Target, N-acetyltransferase domain-containing protein from Branchiostoma: MQASNVPQLIIREVERNNRNRRTFVQVSRDTCGENFSPGEDNRIFFGYQHTHPHEQPHTKQPIAVASVLPALPEDTHPSSNFRSRHYHMLTFLFVKRDFQQMGYGRHMTEHVQRVMTSSLPRPIRVQSAAKAVHFFEKLGYTAVGEPIECVCAGTFLFRTLQNMEKQVSS
Starting binder, an antibody Fv with heavy (VH) and light (VL) chains: VH: QVQLQQPGSELVRPGASVKLSCKASGYDLFLNEAHWVKQRPGQGLEWIGNILKLFNFTNYNEKFKRKATLTVDTSSNTAYMELSSLTSEDSAVYFCTVNAFKYWGQGTSVTVSS VL: DVVMTQTPLSLPVSLGDQASISCRSSQSLLGSDGNTYLHWYLQKPGQSPKLLIYKASNRASGVPDRFSGSGSGTDFTLKISRVEAEDLGVYFCSQTLFREVTFGGGTKLEIK

Backbone model:
Amino acid sequence: MQASNVPQLIIREVERNNRNRRTFVQVSRDTCGENFSPGEDNRIFFGYQHTHPHEQPHTKQPIAVASVLPALPEDTHPSSNFRSRHYHMLTFLFVKRDFQQMGYGRHMTEHVQRVMTSSLPRPIRVQSAAKAVHFFEKLGYTAVGEPIECVCAGTFLFRTLQNMEKQVSS
Amino acid sequence: QVQLQQPGSELVRPGASVKLSCKASGYDLFLNEAHWVKQRPGQGLEWIGNILKLFNFTNYNEKFKRKATLTVDTSSNTAYMELSSLTSEDSAVYFCTVNAFKYWGQGTSVTVSS
Amino acid sequence: DVVMTQTPLSLPVSLGDQASISCRSSQSLLGSDGNTYLHWYLQKPGQSPKLLIYKASNRASGVPDRFSGSGSGTDFTLKISRVEAEDLGVYFCSQTLFREVTFGGGTKLEIK
């Protein structure tokens, strides 16, 4: 097997607590200037840069974070309602500015997808910023309906949002 | 189509609180933002803040940070704004508006009267 | 805070006249995506604001073509080529580029 030329992430699911919430917010602020934090019932994932084998992780802050609102097992029927709890919802994906365009966003997203679909094989939905639509398309997401214009805090990063969905592989 | 339903008026006493509602149809308040805007009689428009429930996010105009609290009840698809410690300066029409200020409720006239 | 300054405060016209309303922002409204986040509204008495022009020059659905928006950076103009009675009311500009949304003070379009 050929060794990868792209640095790998070490990805860990973390507990929902105040320290991890603050860390999440710090990555959000670095990425987009806003203090976004995971909502209730979201699962939270931190991605750490893989460094030298003997180096202590003095870089204790993750370089990428993600949060997912899990599908509910009892919501067994597909629905055209985009917020239906039949689907997993990828609510946040942030990669620190200095680490963008290095494949870390893809690695984080693919990991989260594997974890969520392994536990409950339901499609994954995202409300994507316009700039990220192509990124999600490359990962197998397809647009659902027309883009929605959004005036959110932090402003032009969320000017339009595109609902997107990825099917679970059979 | 998108509709925002607000009560027509509220009469309240100074020092009390009021919770204004904005029920949406044709627009999903979990996935999308909602804004609130104040207009005193014969005056311009002041943005109070917005809420985007999906991102667990609220943002306030600094002037209203200690006056207004924005929430969304996803089960009823209703946005709320609570105004506290009311004074006569809070007497105004309050609009909810969505989709980048494209759709507006008809406004709730709040009158603070001793 | 981005200050939005409208002139004139009142614009008396005769029906059929051309009208021109100015809005100036204290900072550029050009976003990094190349869009200009300046918008125009009409509010008739007893009604909520109605969106006329978005992103400086785009007419909202159902808005007659006698309304046009122009300008860039910090200086913007709304023009009405032939004023009709239904156009009377207060016009507001707004910006949505920055964290706090701000509105201009309004321009009342009224009959001489």

Binder residues carry the prefix H: or L:, and residues without a prefix belong to the target. Numbers run sequentially along each chain shown. Every complex described here was modeled and every binding outcome predicted from those models; nothing was measured.

The site combined loops, including E34 to G39, N81 to R83 and I148 to G154, with strand residues such as L69, T91, F92, Q127 and L161. It offered aromatic side chains, exposed backbone and a few charges. In the starting model, H:D28 formed a salt bridge with R83, H:F55 packed against F36, F92 and F158, and H:H35 and H:N50 hydrogen-bonded through their side chains to the backbone of V151. On the light chain, L:K55 paired with E149 and L:R99 with E34, while the backbones of L:T96 and L:L97 hydrogen-bonded to R159. The starting design was the first incumbent.

Round one made two substitutions, H:F101W + L:D33P. Owing to them, the complex was predicted to weaken, and the incumbent stayed. H:F101, in CDR-H3, had only grazed V151, and L:D33, in CDR-L1, had only grazed R159. Neither replacement settled into a reliable modeled position, so the contacts did not explain the loss, and the pairing left it unclear which substitution was responsible.

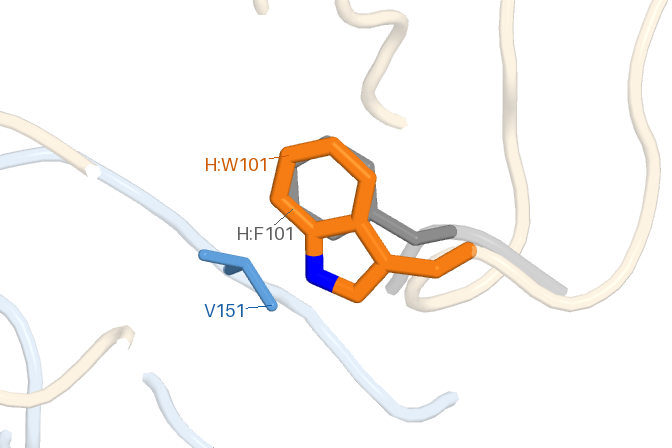
H:F101W, with the old side chain in gray, the new one in orange and target residue V151 in blue. These views use one predicted model apiece and draw its polar contacts as dashes; the discussion ignores those that don't recur across predictions.

The next round was H:F55D, in CDR-H2. Direction of predicted binding to the target: sharply downward. The start remained the incumbent. H:F55 had packed against F36, F92 and F158, whereas D had no dependable placement. The likely reason is that a short, acidic side chain offers little nonpolar surface to an aromatic cluster.

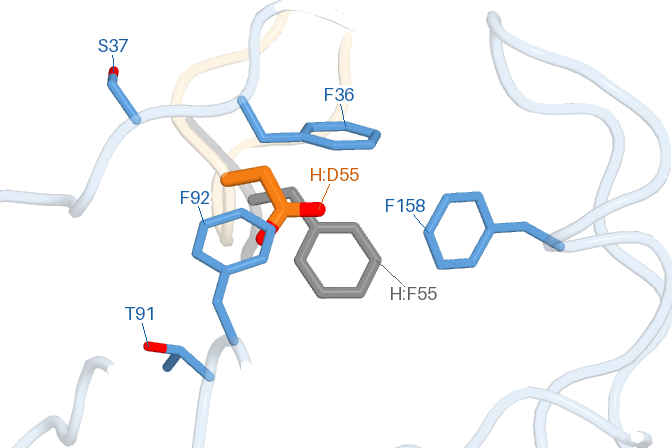
H:F55D among target residues F36, S37, T91, F92 and F158.

Round three tested H:D28L, in CDR-H1. Predicted binding of the antibody to the target, given this substitution, dropped plainly, and the incumbent was kept. H:D28 had both packed against R83 and formed a salt bridge with it. L cannot carry the charge for that bridge, which probably contributed to the loss, though its own position was not modeled with confidence.

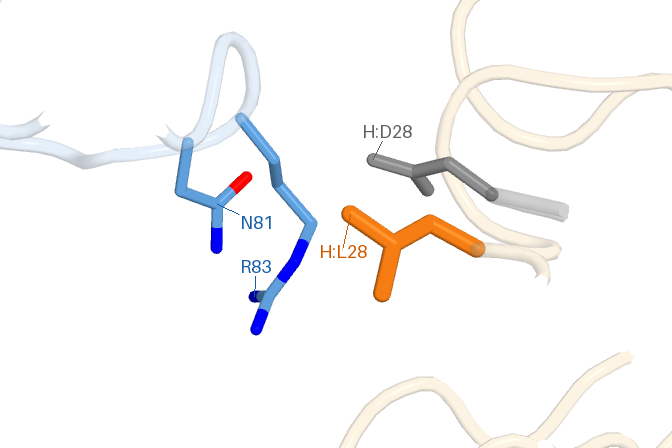
H:D28L beside target residues N81 and R83.

Round four was H:A100W, in CDR-H3. Owing to it, the complex was predicted to weaken severely, so the start stayed in place. The small H:A100 had packed against E149. The much larger W found no trustworthy position, which suggests that its bulk was poorly accommodated there.

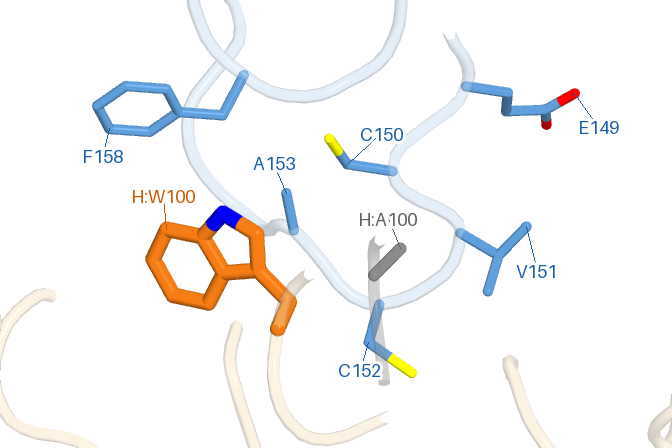
H:A100W near target residues E149, C150, V151, C152, A153 and F158.

Round five took H:N99D, also in CDR-H3. Direction of predicted binding: none, or close to it. The incumbent was unchanged. H:N99 had made only slight contact with E149, and D held no lasting contact with the target. Elsewhere, H:F55 gained packing against L161, with no clear predicted benefit. An acid facing E149 had no obvious charge advantage, but so weak a contact had little to lose.

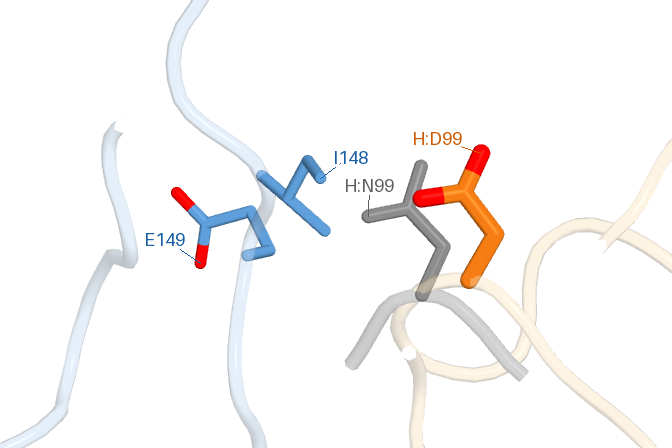
H:N99D beside target residues I148 and E149.

Round six tried L:L97I, in CDR-L3. Predicted binding to the target stayed about level, and the substitution was not carried forward. The hydrogen bond from this residue's backbone to R159 was present before and after. That probably explains the tolerance, since L and I are also similar in size and both nonpolar. H:T74 picked up packing against R83 as well, without a discernible gain.

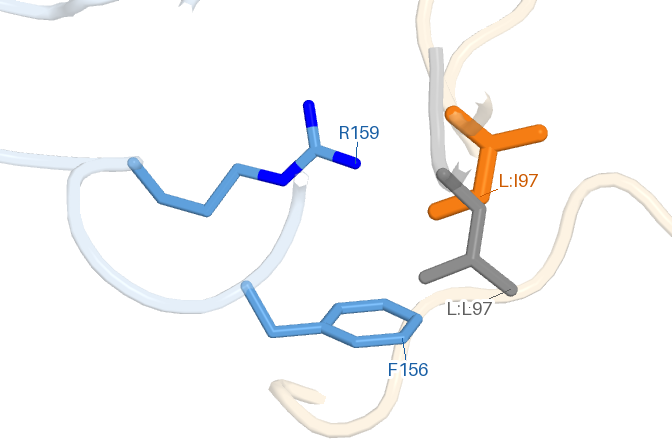
L:L97I with target residues F156 and R159.

Round seven returned to CDR-H3 with H:F101I. Owing to this substitution, the complex was predicted to hold about as before, and the start remained the incumbent. The slight contact between H:F101 and V151 disappeared, apparently at little cost. Both side chains are nonpolar, and the original had contributed little direct contact.

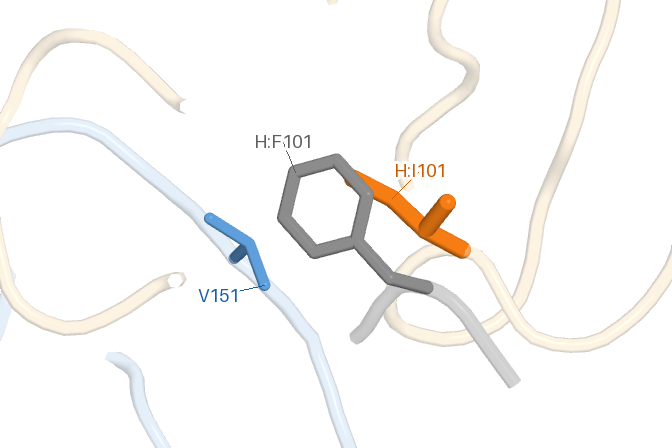
H:F101I beside target residue V151.

Round eight was L:V101D, in CDR-L3. Direction of predicted binding to the target: steeply downward. The incumbent stayed. L:V101 had only brushed V151, so lost contact alone did not account for the size of the drop. A plausible inference is that an acidic group was poorly suited to nonpolar surroundings; its modeled placement was too uncertain to say more.

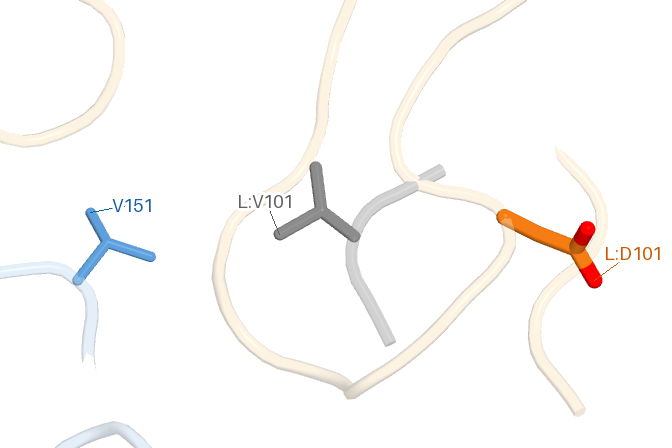
L:V101D near target residue V151.

Round nine brought H:L31Y, in CDR-H1. Predicted binding of the antibody, given this change, fell heavily, and the start was retained. H:L31 had packed against F82, R83 and Q127, with a hydrogen bond from its backbone to Q127. Y had no reliable position. Its larger, more polar side chain may have been a poor match for the space L had filled.

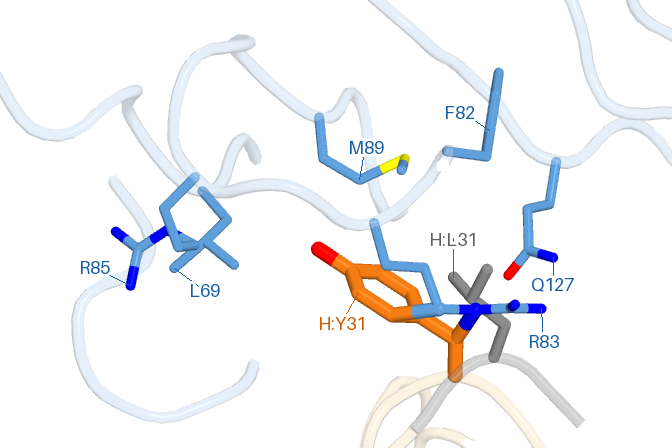
H:L31Y among target residues L69, F82, R83, R85, M89 and Q127.

Round ten was H:L52F, in CDR-H2. Owing to it, the complex was predicted to strengthen greatly, and the design with F52 became the new incumbent. H:L52 had scarcely touched C150 and C152; F packed against both and added L161. The side chain of H:N56 also gained hydrogen bonds to the backbone of S37 and P38, along with packing on P38, while H:F55 gave up its contact with F36. The larger aromatic surface was the likely source of the new packing.

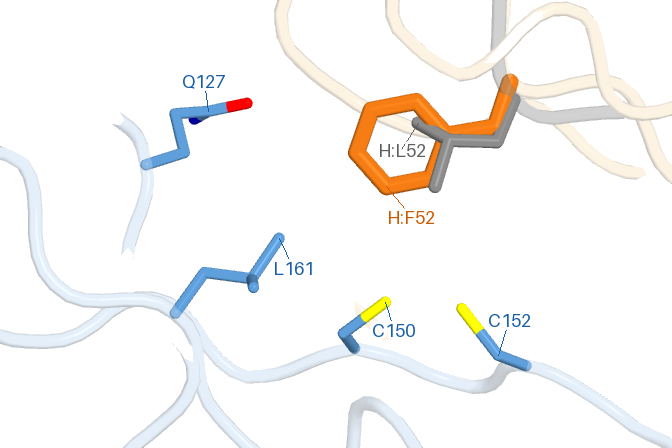
H:L52F with target residues Q127, C150, C152 and L161.

Round eleven combined H:F55K + H:N99D on that incumbent. Direction of predicted binding to the target: upward, by a plain margin. Both substitutions were carried forward. H:F55 had been packing against F92 and F158; K packed against both and also reached F36. Its long, partly nonpolar chain could plausibly lie against aromatic rings. H:D99 kept only the slight contact with E149 that N had made, and H:L31 lost its packing on Q127. H:N99D had been near neutral alone in the starting design, but H:F55K was not tested alone, so the gain belongs to the pair.

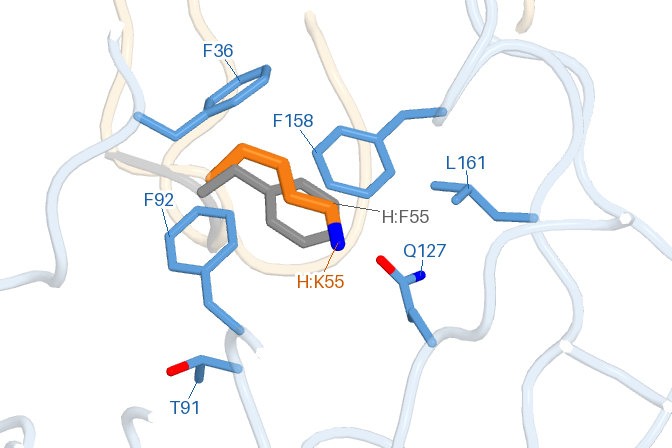
H:F55K near target residues F36, T91, F92, Q127, F158 and L161.

Round twelve tested H:L31V in CDR-H1. Predicted binding to the target stayed about level, and the incumbent kept L31. V lost the packing against F82 but kept that against R83, as well as the backbone hydrogen bond to Q127. A somewhat smaller nonpolar side chain therefore appeared tolerable here.

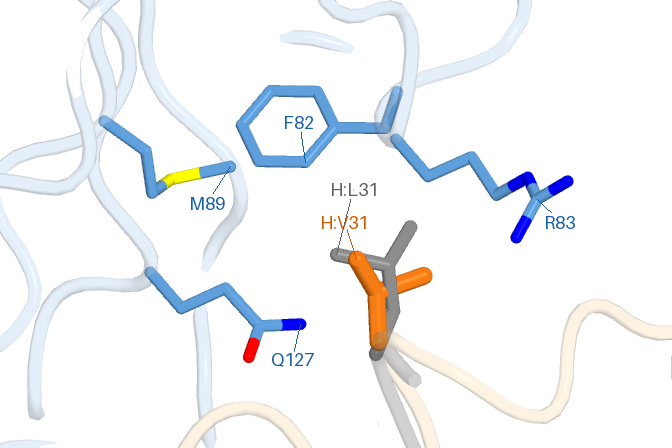
H:L31V beside target residues F82, R83, M89 and Q127.

Round thirteen was H:A100P, in CDR-H3. Owing to it, the complex was predicted to strengthen plainly, and P100 joined the incumbent. H:A100 had packed against E149 alone, while P reached E149, C150 and V151. H:F101 lost its packing on V151 in exchange. P adds modest nonpolar surface without the bulk of W, a likely reason for the different result.

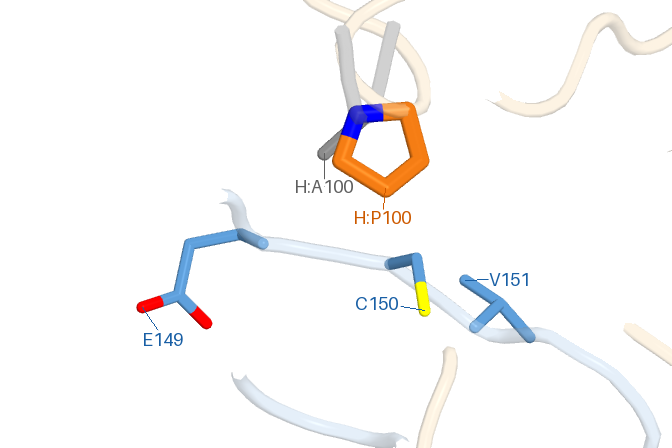
H:A100P against target residues E149, C150 and V151.

Round fourteen replaced the aromatic in CDR-H2, as H:F52I. Direction of predicted binding: far downward. The incumbent kept F52. The packing against C150, C152 and L161 vanished, and I held no lasting contact. The backbone hydrogen bond from H:L31 to Q127 and the side-chain hydrogen bond from H:E33 to the backbone of C152 were also lost. I has less surface than F and no aromatic ring, which probably left this patch poorly covered.

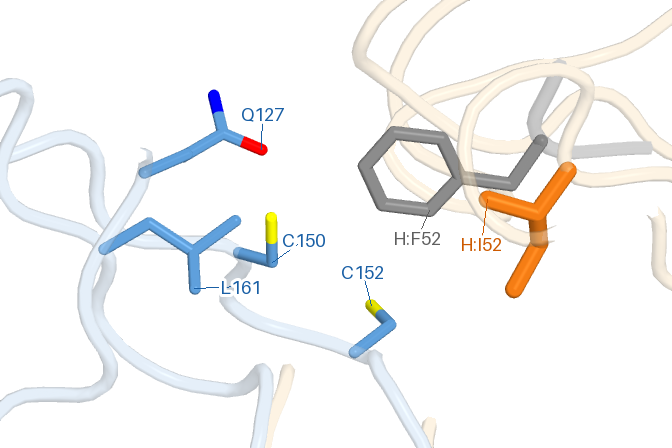
H:F52I near target residues Q127, C150, C152 and L161.

The overall best was the round-thirteen design, carrying H:L52F, H:F55K, H:N99D and H:A100P. It was predicted to bind far better than the start.

Final design: VH: QVQLQQPGSELVRPGASVKLSCKASGYDLFLNEAHWVKQRPGQGLEWIGNIFKLKNFTNYNEKFKRKATLTVDTSSNTAYMELSSLTSEDSAVYFCTVDPFKYWGQGTSVTVSS VL: DVVMTQTPLSLPVSLGDQASISCRSSQSLLGSDGNTYLHWYLQKPGQSPKLLIYKASNRASGVPDRFSGSGSGTDFTLKISRVEAEDLGVYFCSQTLFREVTFGGGTKLEIK

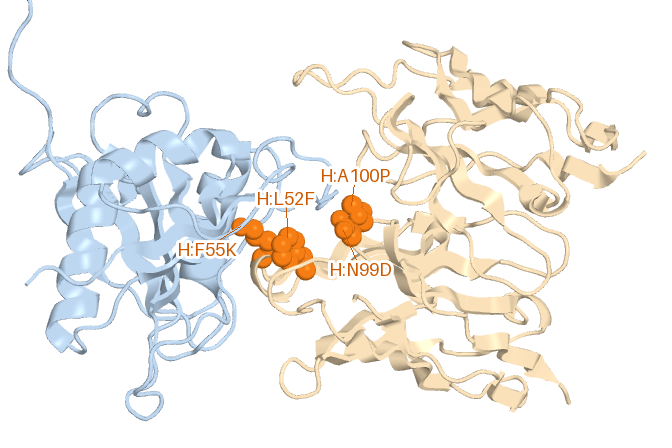
The whole final complex, with the target in pale blue, the binder in pale orange and the changed side chains as orange spheres.

For this target, the predictions favored a large aromatic at H:52 to cover C150, C152 and L161; L and I both did worse there. At H:55, beside F36, F92 and F158, they favored a side chain with long nonpolar reach. F served and K looked promising, though K's gain came jointly with H:N99D, while short, acidic D was a poor choice. H:100 suited compact P over A, and W was best avoided. At H:31, L or V was expected to serve better than Y. H:D28 was worth keeping for its charge pairing with R83, and L:V101 was best not replaced by an acid. H:99 tolerated N or D, L:97 tolerated L or I, and H:101 accepted F or I, with W in doubt because it was tested only alongside L:D33P. The modeled contacts also supported keeping H:N56, whose side chain bonded to the backbone of S37 and P38, and the light-chain charge pairs L:K55 with E149 and L:R99 with E34, though none of these three was tested by substitution.